# Mutating an antibody Fv against the RNA polymerase β subunit of Rothia

The surface covered by the starting antibody is largely helical, mixing exposed hydrophobic side chains with amides and arginines, and is bordered by a polar stretch nearer the N-terminus. It belongs to a Rothia sequence annotated as DNA-directed RNA polymerase subunit beta, possibly a single domain. All structures and outcomes here are computational predictions, presumably reasonable estimates but not measured results.

Target: MSERERAETAQTQPEQQTQPEAQNQPEVGSQPGGLTPVERRILEVERRRFKHQGSKEKAIIAAGFTPIAYYQRLNVMLDDERVRAAAPQIIDVLRARRDTD

Starting Fv: VH: EVQLVESGGGLVQPGGSLRLSCAASGFTFRNYFIHWVRQAPGKGLEWVASIYIFYGVTYYADSVKGRFTISADTSKNTAYLQMNSLRAEDTAVYYCARLDGYFNIGKYESYWGQGTLVTVSS VL: DIQMTQSPSSLSASVGDRVTITCRASQSILNNLAWYQQKPGKAPKLLIYSASTRPSGVPSRFSGSRSGTDFTLTISSLQPEDFATYYCQQYYIFPLTFGQGTKVEIK

The predicted pose of the binder on its target:
Amino acid sequence: MSERERAETAQTQPEQQTQPEAQNQPEVGSQPGGLTPVERRILEVERRRFKHQGSKEKAIIAAGFTPIAYYQRLNVMLDDERVRAAAPQIIDVLRARRDTD
Amino acid sequence: EVQLVESGGGLVQPGGSLRLSCAASGFTFRNYFIHWVRQAPGKGLEWVASIYIFYGVTYYADSVKGRFTISADTSKNTAYLQMNSLRAEDTAVYYCARLDGYFNIGKYESYWGQGTLVTVSS
Amino acid sequence: DIQMTQSPSSLSASVGDRVTITCRASQSILNNLAWYQQKPGKAPKLLIYSASTRPSGVPSRFSGSRSGTDFTLTISSLQPEDFATYYCQQYYIFPLTFGQGTKVEIK
């Protein structure tokens, strides 16, 4: 099962399934033209500035992810045109950062 | 078929340097963490370093920080471990591995290379 | 850092025996634990992830469970090919850490 799958815990919004233990569960609550709760939490972390990688790691865990699951999910989101359409500014900034070679 | 092949191991004196390579095939290299895990003779597994290739995010074990550098070249589908200031306790078989993060895309897999031996000895 | 304390360090068993190996995390890792099997001269092979999930191709005699910070790998009926060293590994936070291993030997 997946992703790493996802376990119990709810996000702070209206409930549901959240990870850290449920990081490999199927997405629930997908919304046309909008972001899922998982996608919103990831972009919330990405909008913050961190002085240190350890501080970002703590925020990732607090948002309900392991670092491995977080970055792999973020990579999928950056190539998803539905996600880009819902959050074009942050997605375009993140895309611009990805290739340094 | 997913494959990982390490190379670059050998005998080196203390204080020396080596660069290990991990050539990958069968998957889109930039989408995954690549890890280096080592095993000293007769001992257990020890994680060494990880890179998330897409963003270049890196992590290191405390025992190697400042001496080892993990990197990747996506045009060659290859990850590297540059090992400087080598010590006898760095003697080990070094594996590279793709250890998936467990999210909902149906790829809950673990792939390891065959390992490459690094011996640090006078 | 999260220490993984694995026990026993070795055990002897006969084909057909039920074998139990335990691993304790020094703090909560939720279900972010994997079990690996390693045979001499070979790379580790994933047996269990997410504490209790068996990947495709792993025989059903292998199972994992969690109670708090205690994790258990069970082999319900040991087969000749199961004599190997087993490692737990947490992947909740970096640094990733392994237990010290359990060698399962033929009695």

Numbering is sequential along each chain. Antibody residues are marked VH or VL, and all others belong to the target. Each variant is built from and compared with the reference, the highest-ranked design up to that point.

## 1. VH 33, 102 and 104; VL 50

This variant changes VH phenylalanine 33 to tyrosine, tyrosine 102 to phenylalanine and asparagine 104 to glutamate, and VL serine 50 to aspartate. VH Phe33, in CDR-H1, rests on Ile68 and Tyr71, while the others lie near Asn24 or Glu27.

It ranks far lower. The model cannot place it reliably, so contacts offer no explanation, and the starting design remains the reference.

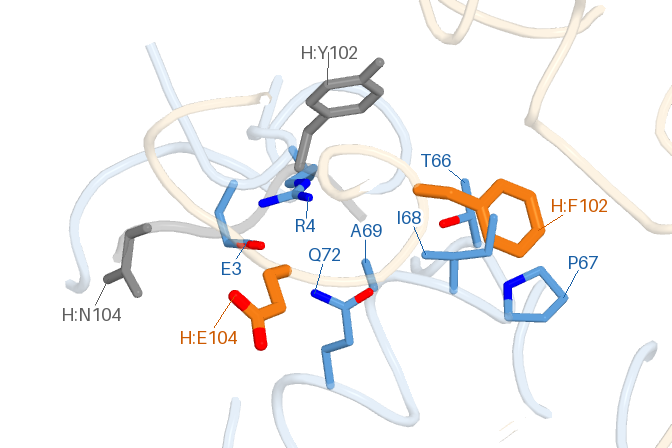
VH Tyr102Phe and Asn104Glu, laid onto the earlier pose near Ile68 and Gln72, with old side chains gray, new ones orange and target residues blue. Only one of the repeated predictions is pictured each time, with dashes for its possible hydrogen bonds; the discussion ignores those that don't recur across predictions.

## 2. VH 101, 102 and 103

In CDR-H3, VH glycine 101 goes to alanine, tyrosine 102 to aspartate and phenylalanine 103 to valine. The first hydrogen-bonds to Gln72 through its backbone, the second meets Asn24, and the third covers Gln72, Arg73 and Val76.

The ranking is essentially unchanged, as is the reference. In a shifted pose, VH Ala101 keeps the bond and adds Ile68 and Ala69, while the other two disengage. Neither aromatic ring seems indispensable.

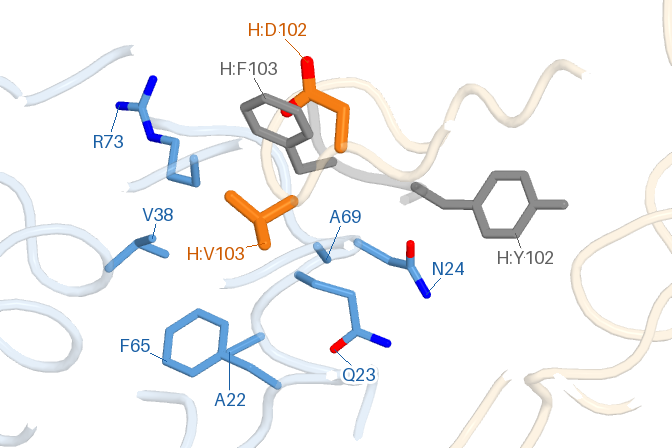
VH Phe103Val and Tyr102Asp, with Asn24, Phe65 and Arg73.

## 3. VL 93

The sole mutation is VL isoleucine 93 to serine, at a CDR-L3 position that leans on Ile61.

The variant is expected to be a much stronger binder and becomes the reference. Serine only grazes Glu57, Ile61 and Pro67. A small polar group may let the loop settle where a branched hydrocarbon crowded it.

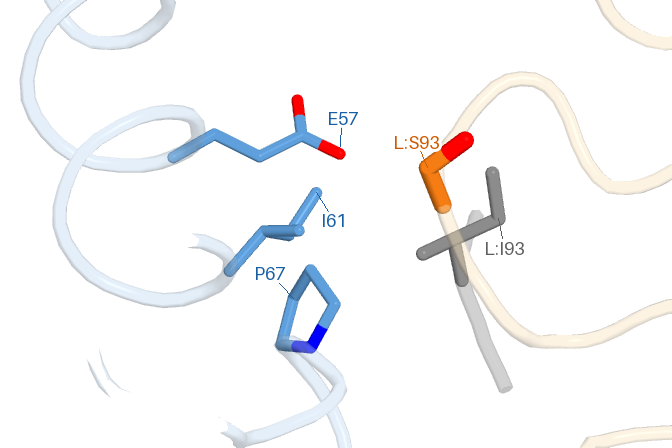
VL Ile93Ser beside Glu57, Ile61 and Pro67.

## 4. VH 33 and 105; VL 30 and 92

Here VH phenylalanine 33 goes to leucine and isoleucine 105 to valine, with VL leucine 30 to isoleucine and tyrosine 92 to tryptophan. VH Phe33 spans Ile68 and Tyr71, VL Tyr92 touches Ile61, and the others make no lasting contact.

The set is computed to be strongly unfavorable and is dropped. As the Fv shifts, VL Trp92 moves to Thr66, VL Ile30 finds Gln19, and VH Leu33 retains only Ile68. Losing aromatic contact with Tyr71 is a plausible but unisolated cause.

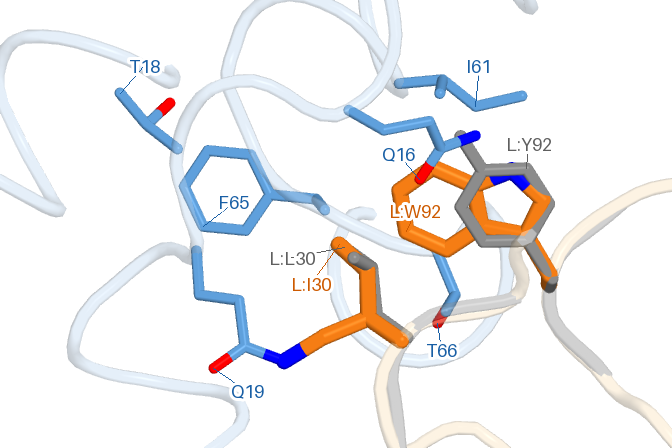
VL Tyr92Trp and Leu30Ile near Gln19, Ile61 and Thr66, with the old binder laid onto the new pose.

## 5. VH 33, 56, 100 and 101

The VH mutations are phenylalanine 33 to isoleucine, glycine 56 to serine, aspartate 100 to glutamate and glycine 101 to glutamate. VH Phe33 again lies on Ile68 and Tyr71, VH Gly56 is free, and the last two skim Ile68 and Gln72.

A far weaker binder is expected, so the reference stands. No dependable pose emerges to explain this, although replacing VH Phe33 once more accompanies a steep fall.

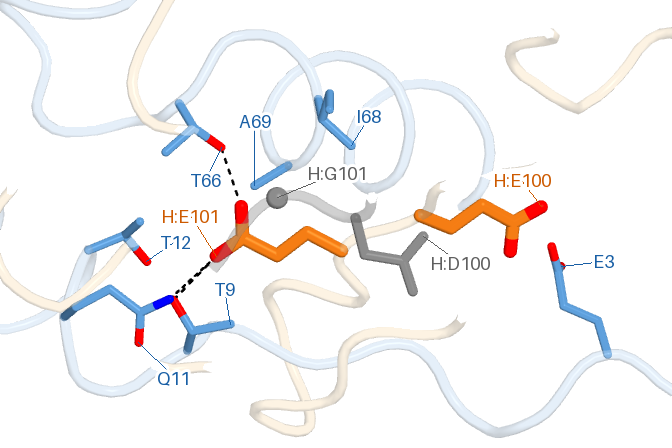
VH Gly101Glu and Asp100Glu, with Thr66, Ile68 and Ala69.

## 6. VH 54, 101 and 102

This variant takes VH phenylalanine 54 to glutamine, glycine 101 to isoleucine and tyrosine 102 to phenylalanine. VH Phe54 lies against Arg98, VH Gly101 brushes Ile68, Ala69 and Gln72, and VH Tyr102 just reaches Ala69.

It ranks lower and is discarded. VH Gln54 still meets Arg98, VH Ile101 presses on Ile68 and VH Phe102 grazes Gln72. Isoleucine may be too bulky for a glycine site, but the contacts identify no culprit.

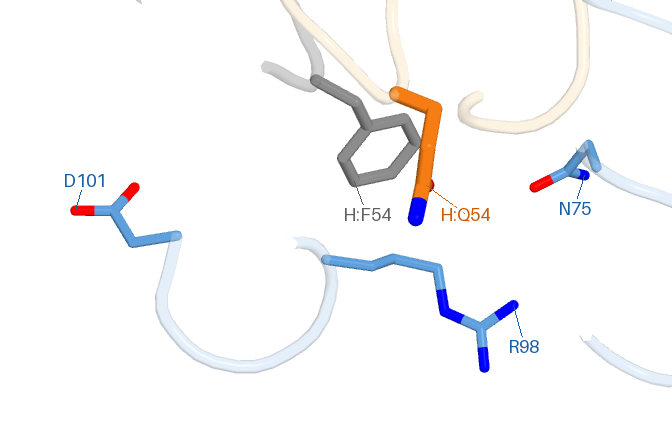
VH Phe54Gln with Asn75, Arg98 and Asp101.

## 7. VH 101

VH glycine 101 to alanine is now tested alone, beside Ile68, Ala69 and Gln72.

The computed effect is neutral, and glycine stays. Alanine contacts Ile68 and Ala69 and forms a backbone hydrogen bond to Gln72. A methyl group apparently fits without bringing any net benefit.

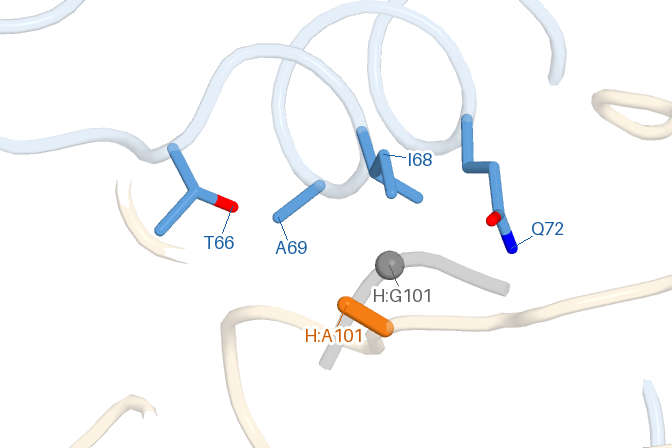
VH Gly101Ala among Ile68, Ala69 and Gln72.

## 8. VH 56

The mutation VH glycine 56 to threonine alters a CDR-H2 position with no stable target contact.

The variant ranks level with the reference and is not adopted. Threonine also stays clear of the target, which probably explains the indifference.

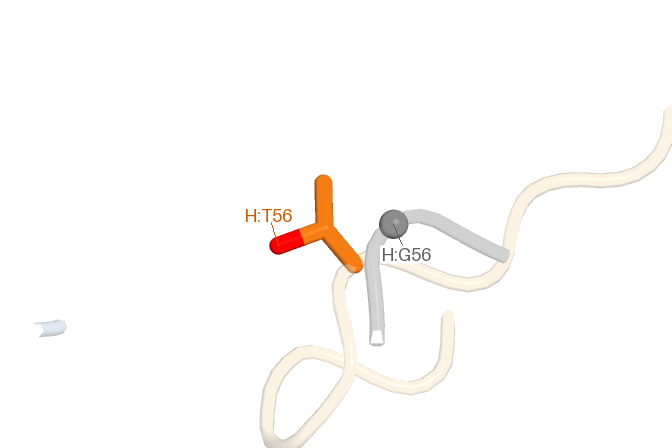
VH Gly56Thr, with no target residue close enough to draw.

## 9. VH 52

Changing VH tyrosine 52 to phenylalanine removes a hydroxyl from CDR-H2. The tyrosine rests on Tyr71 and hydrogen-bonds to its backbone.

This is computed to be favorable and gives a new reference. The bond disappears, but the ring now contacts Tyr71, Gln72 and Asn75. With the pose adjusted, the backbones of VH Phe33 and VH Tyr55 bond to Gln72 and Asp101 respectively. The hydroxyl may have held the Fv in a poorer fit.

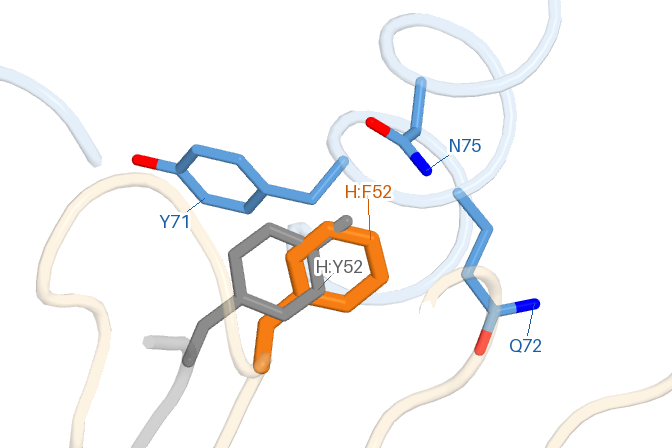
VH Tyr52Phe against Tyr71, Gln72 and Asn75.

## 10. VH 54 and 101; VL 94

The mutations are VH phenylalanine 54 to leucine, VH glycine 101 to leucine and VL phenylalanine 94 to leucine. The first touches Asn75 and Arg98, and the second skims Gln72. The third covers Pro67 and Ile68, with a backbone bond to Glu57.

The variant ranks far lower and is set aside. VH Leu54 keeps its partners and VH Leu101 bonds to Gln72 through its backbone, but VL Leu94 holds only Ile68, and VH Asn31 loses its bond to Asn75. Thinner coverage by CDR-L3, or bulk at VH 101, could be responsible.

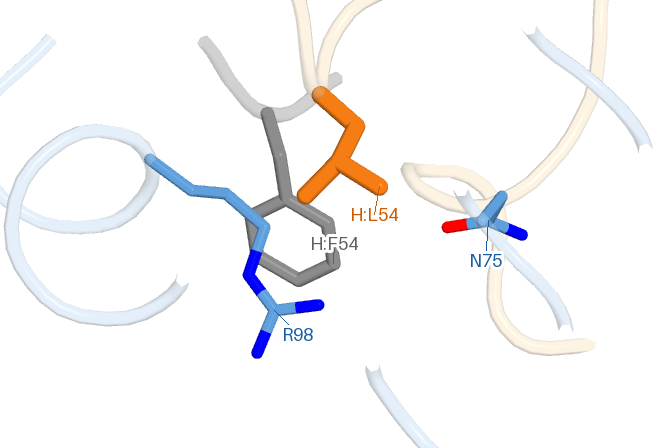
VH Phe54Leu beside Asn75 and Arg98.

## 11. VH 54, 55 and 104

This set comprises VH phenylalanine 54 to lysine, tyrosine 55 to phenylalanine and asparagine 104 to glutamate. VH Phe54 meets Asn75 and Arg98, and VH Asn104 is unengaged. VH Tyr55 contacts Tyr71, Leu74, Leu78 and Arg98 and bonds to Asn75 and Asp101.

A stronger binder is expected, and all three are carried forward. VH Lys54 hydrogen-bonds to Asn75 despite the like charge of nearby Arg98, VH Phe55 lies over Tyr71, Leu74, Asn75 and Leu78, and VH Glu104 remains free. A plain ring may suit this leucine-rich patch, though credit cannot be divided.

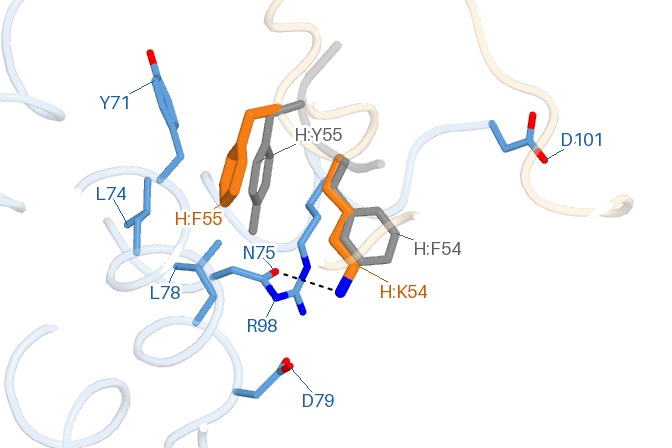
VH Tyr55Phe and Phe54Lys, with Tyr71, Leu74, Asn75, Leu78 and Arg98.

## 12. VH 55; VL 92 and 94

VH phenylalanine 55 to tyrosine, on that same patch, joins VL tyrosine 92 to leucine and phenylalanine 94 to lysine. VL Tyr92 touches Ile61 and bonds to Glu15, while VL Phe94 covers Pro67 and Ile68 and bonds to Glu57.

The combination is computed to be highly unfavorable and is not kept. The Fv docks differently, with VH Tyr55 near Glu57, VL Leu92 near Phe65 and VL Lys94 at Gly64. Putting a charge on a hydrophobic site may have undone the earlier pose.

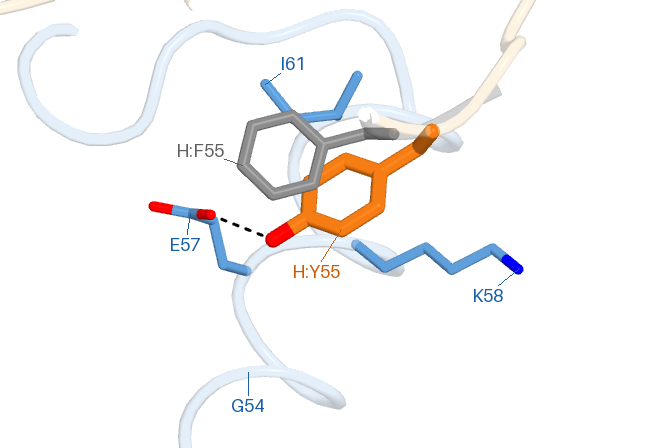
VH Phe55Tyr near Glu57, Lys58 and Ile61, with the old binder laid onto the new pose.

## 13. VH 55 and 98; VL 96

VH phenylalanine 55 to tyrosine now accompanies VH arginine 98 to glutamate and VL leucine 96 to isoleucine. VH Phe55 occupies the leucine-rich patch, VH Arg98 has no regular target partner, and VL Leu96 touches Ile68.

The variant falls far below the reference, which is retained. VH Tyr55 loses Leu74 and Asn75 while gaining the target's Arg98, VH Glu98 grazes Gln72, and VL Ile96 nearly leaves Ile68. Earlier references tolerate VH Tyr55, so looser packing at Ile68 or a charge reversal at the base of CDR-H3 may matter more.

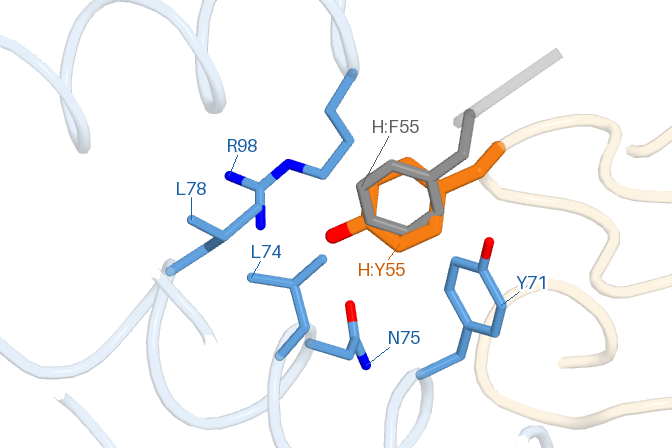
VH Phe55Tyr with Tyr71, Leu78 and the target's Arg98.

## 14. VL 92

VL tyrosine 92 to leucine is made alone, replacing a ring that touches Ile61 and bonds to Glu15.

Predicted binding hardly changes, and tyrosine is kept. Leucine preserves the Ile61 contact without the bond, suggesting that the bond is dispensable and that this mutation alone does not explain variant 12.

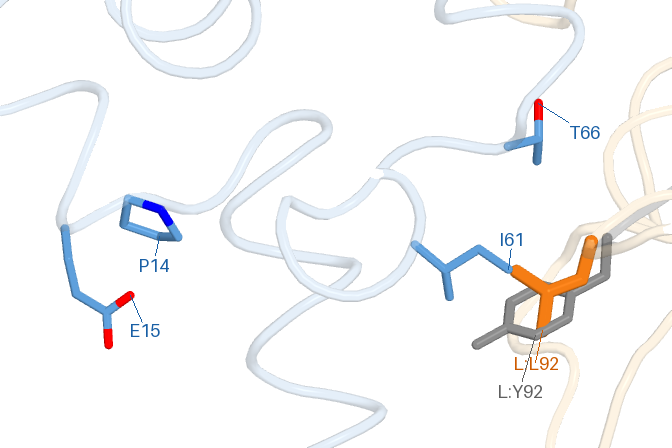
VL Tyr92Leu near Glu15 and Ile61.

## 15. VH 29, 99, 103 and 105

The VH mutations are phenylalanine 29 to isoleucine, leucine 99 to phenylalanine, phenylalanine 103 to valine and isoleucine 105 to threonine. VH Phe29 has no steady contact, VH Leu99 grazes Ile68, VH Phe103 meets Gln23, Phe65, Ala69 and Arg73, and VH Ile105 skims Asn24.

The variant ranks higher and becomes the reference. VH Phe99 and His35 now engage Ile68, and VH Val103 nestles among Val38, Phe65, Ala69 and Arg73. VH Thr105 brushes Arg6, and VH Ile29 stays uninvolved. Fuller enclosure of Ile68 is a likely but unisolated contribution.

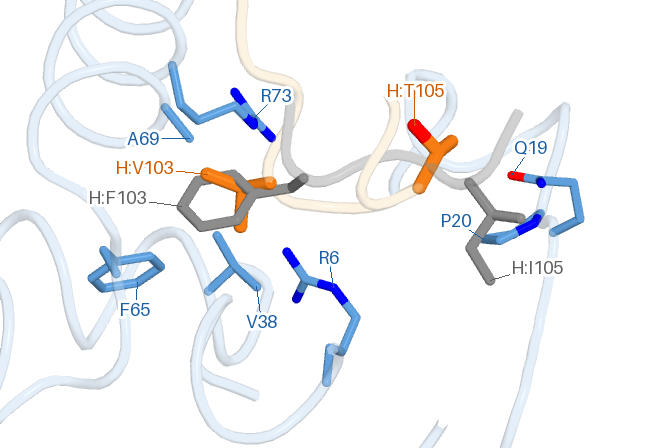
VH Phe103Val and Ile105Thr with Arg6, Val38, Phe65 and Arg73, the old binder laid onto the new pose.

## The preferred design and what the target asks of it

Variant 15 is the best overall, ranking far above the start with a confidently modelled interface. It combines the mutations of variants 3, 9, 11 and 15.

Final Fv: VH: EVQLVESGGGLVQPGGSLRLSCAASGFTIRNYFIHWVRQAPGKGLEWVASIFIKFGVTYYADSVKGRFTISADTSKNTAYLQMNSLRAEDTAVYYCARFDGYVETGKYESYWGQGTLVTVSS VL: DIQMTQSPSSLSASVGDRVTITCRASQSILNNLAWYQQKPGKAPKLLIYSASTRPSGVPSRFSGSRSGTDFTLTISSLQPEDFATYYCQQYYSFPLTFGQGTKVEIK

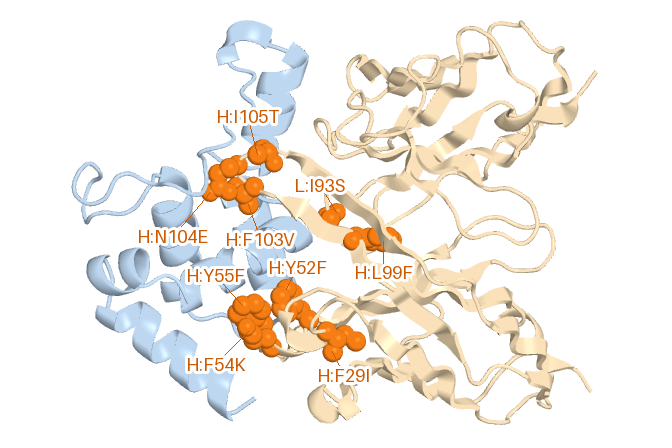
The final complex, with the target pale blue, the binder pale orange and side chains that differ from the start as orange spheres.

The predictions favor a hydrophobic, largely aromatic cover for the helix running from Pro67 to Leu78. VH Phe33, His35 and Phe99, with VL Phe94 and Leu96, enclose Ile68. VH Phe33, Phe52 and Phe55 surround Tyr71, and the last extends to Leu74 and Leu78. Polar partners complete the site: VH Asn31 and Lys54 bond to Asn75, the VH Gly101 backbone bonds to Gln72, and VH Glu104 forms a salt bridge with Arg73 in the final model.

Single mutations support a small polar residue at VL 93 and phenylalanine over tyrosine at VH 52, while VH 56 and VL 92 allow some latitude. The predictions argue against replacing VH Phe33 or VL Phe94, and against anything larger than alanine at VH 101, although each of these warnings rests on variants with several mutations.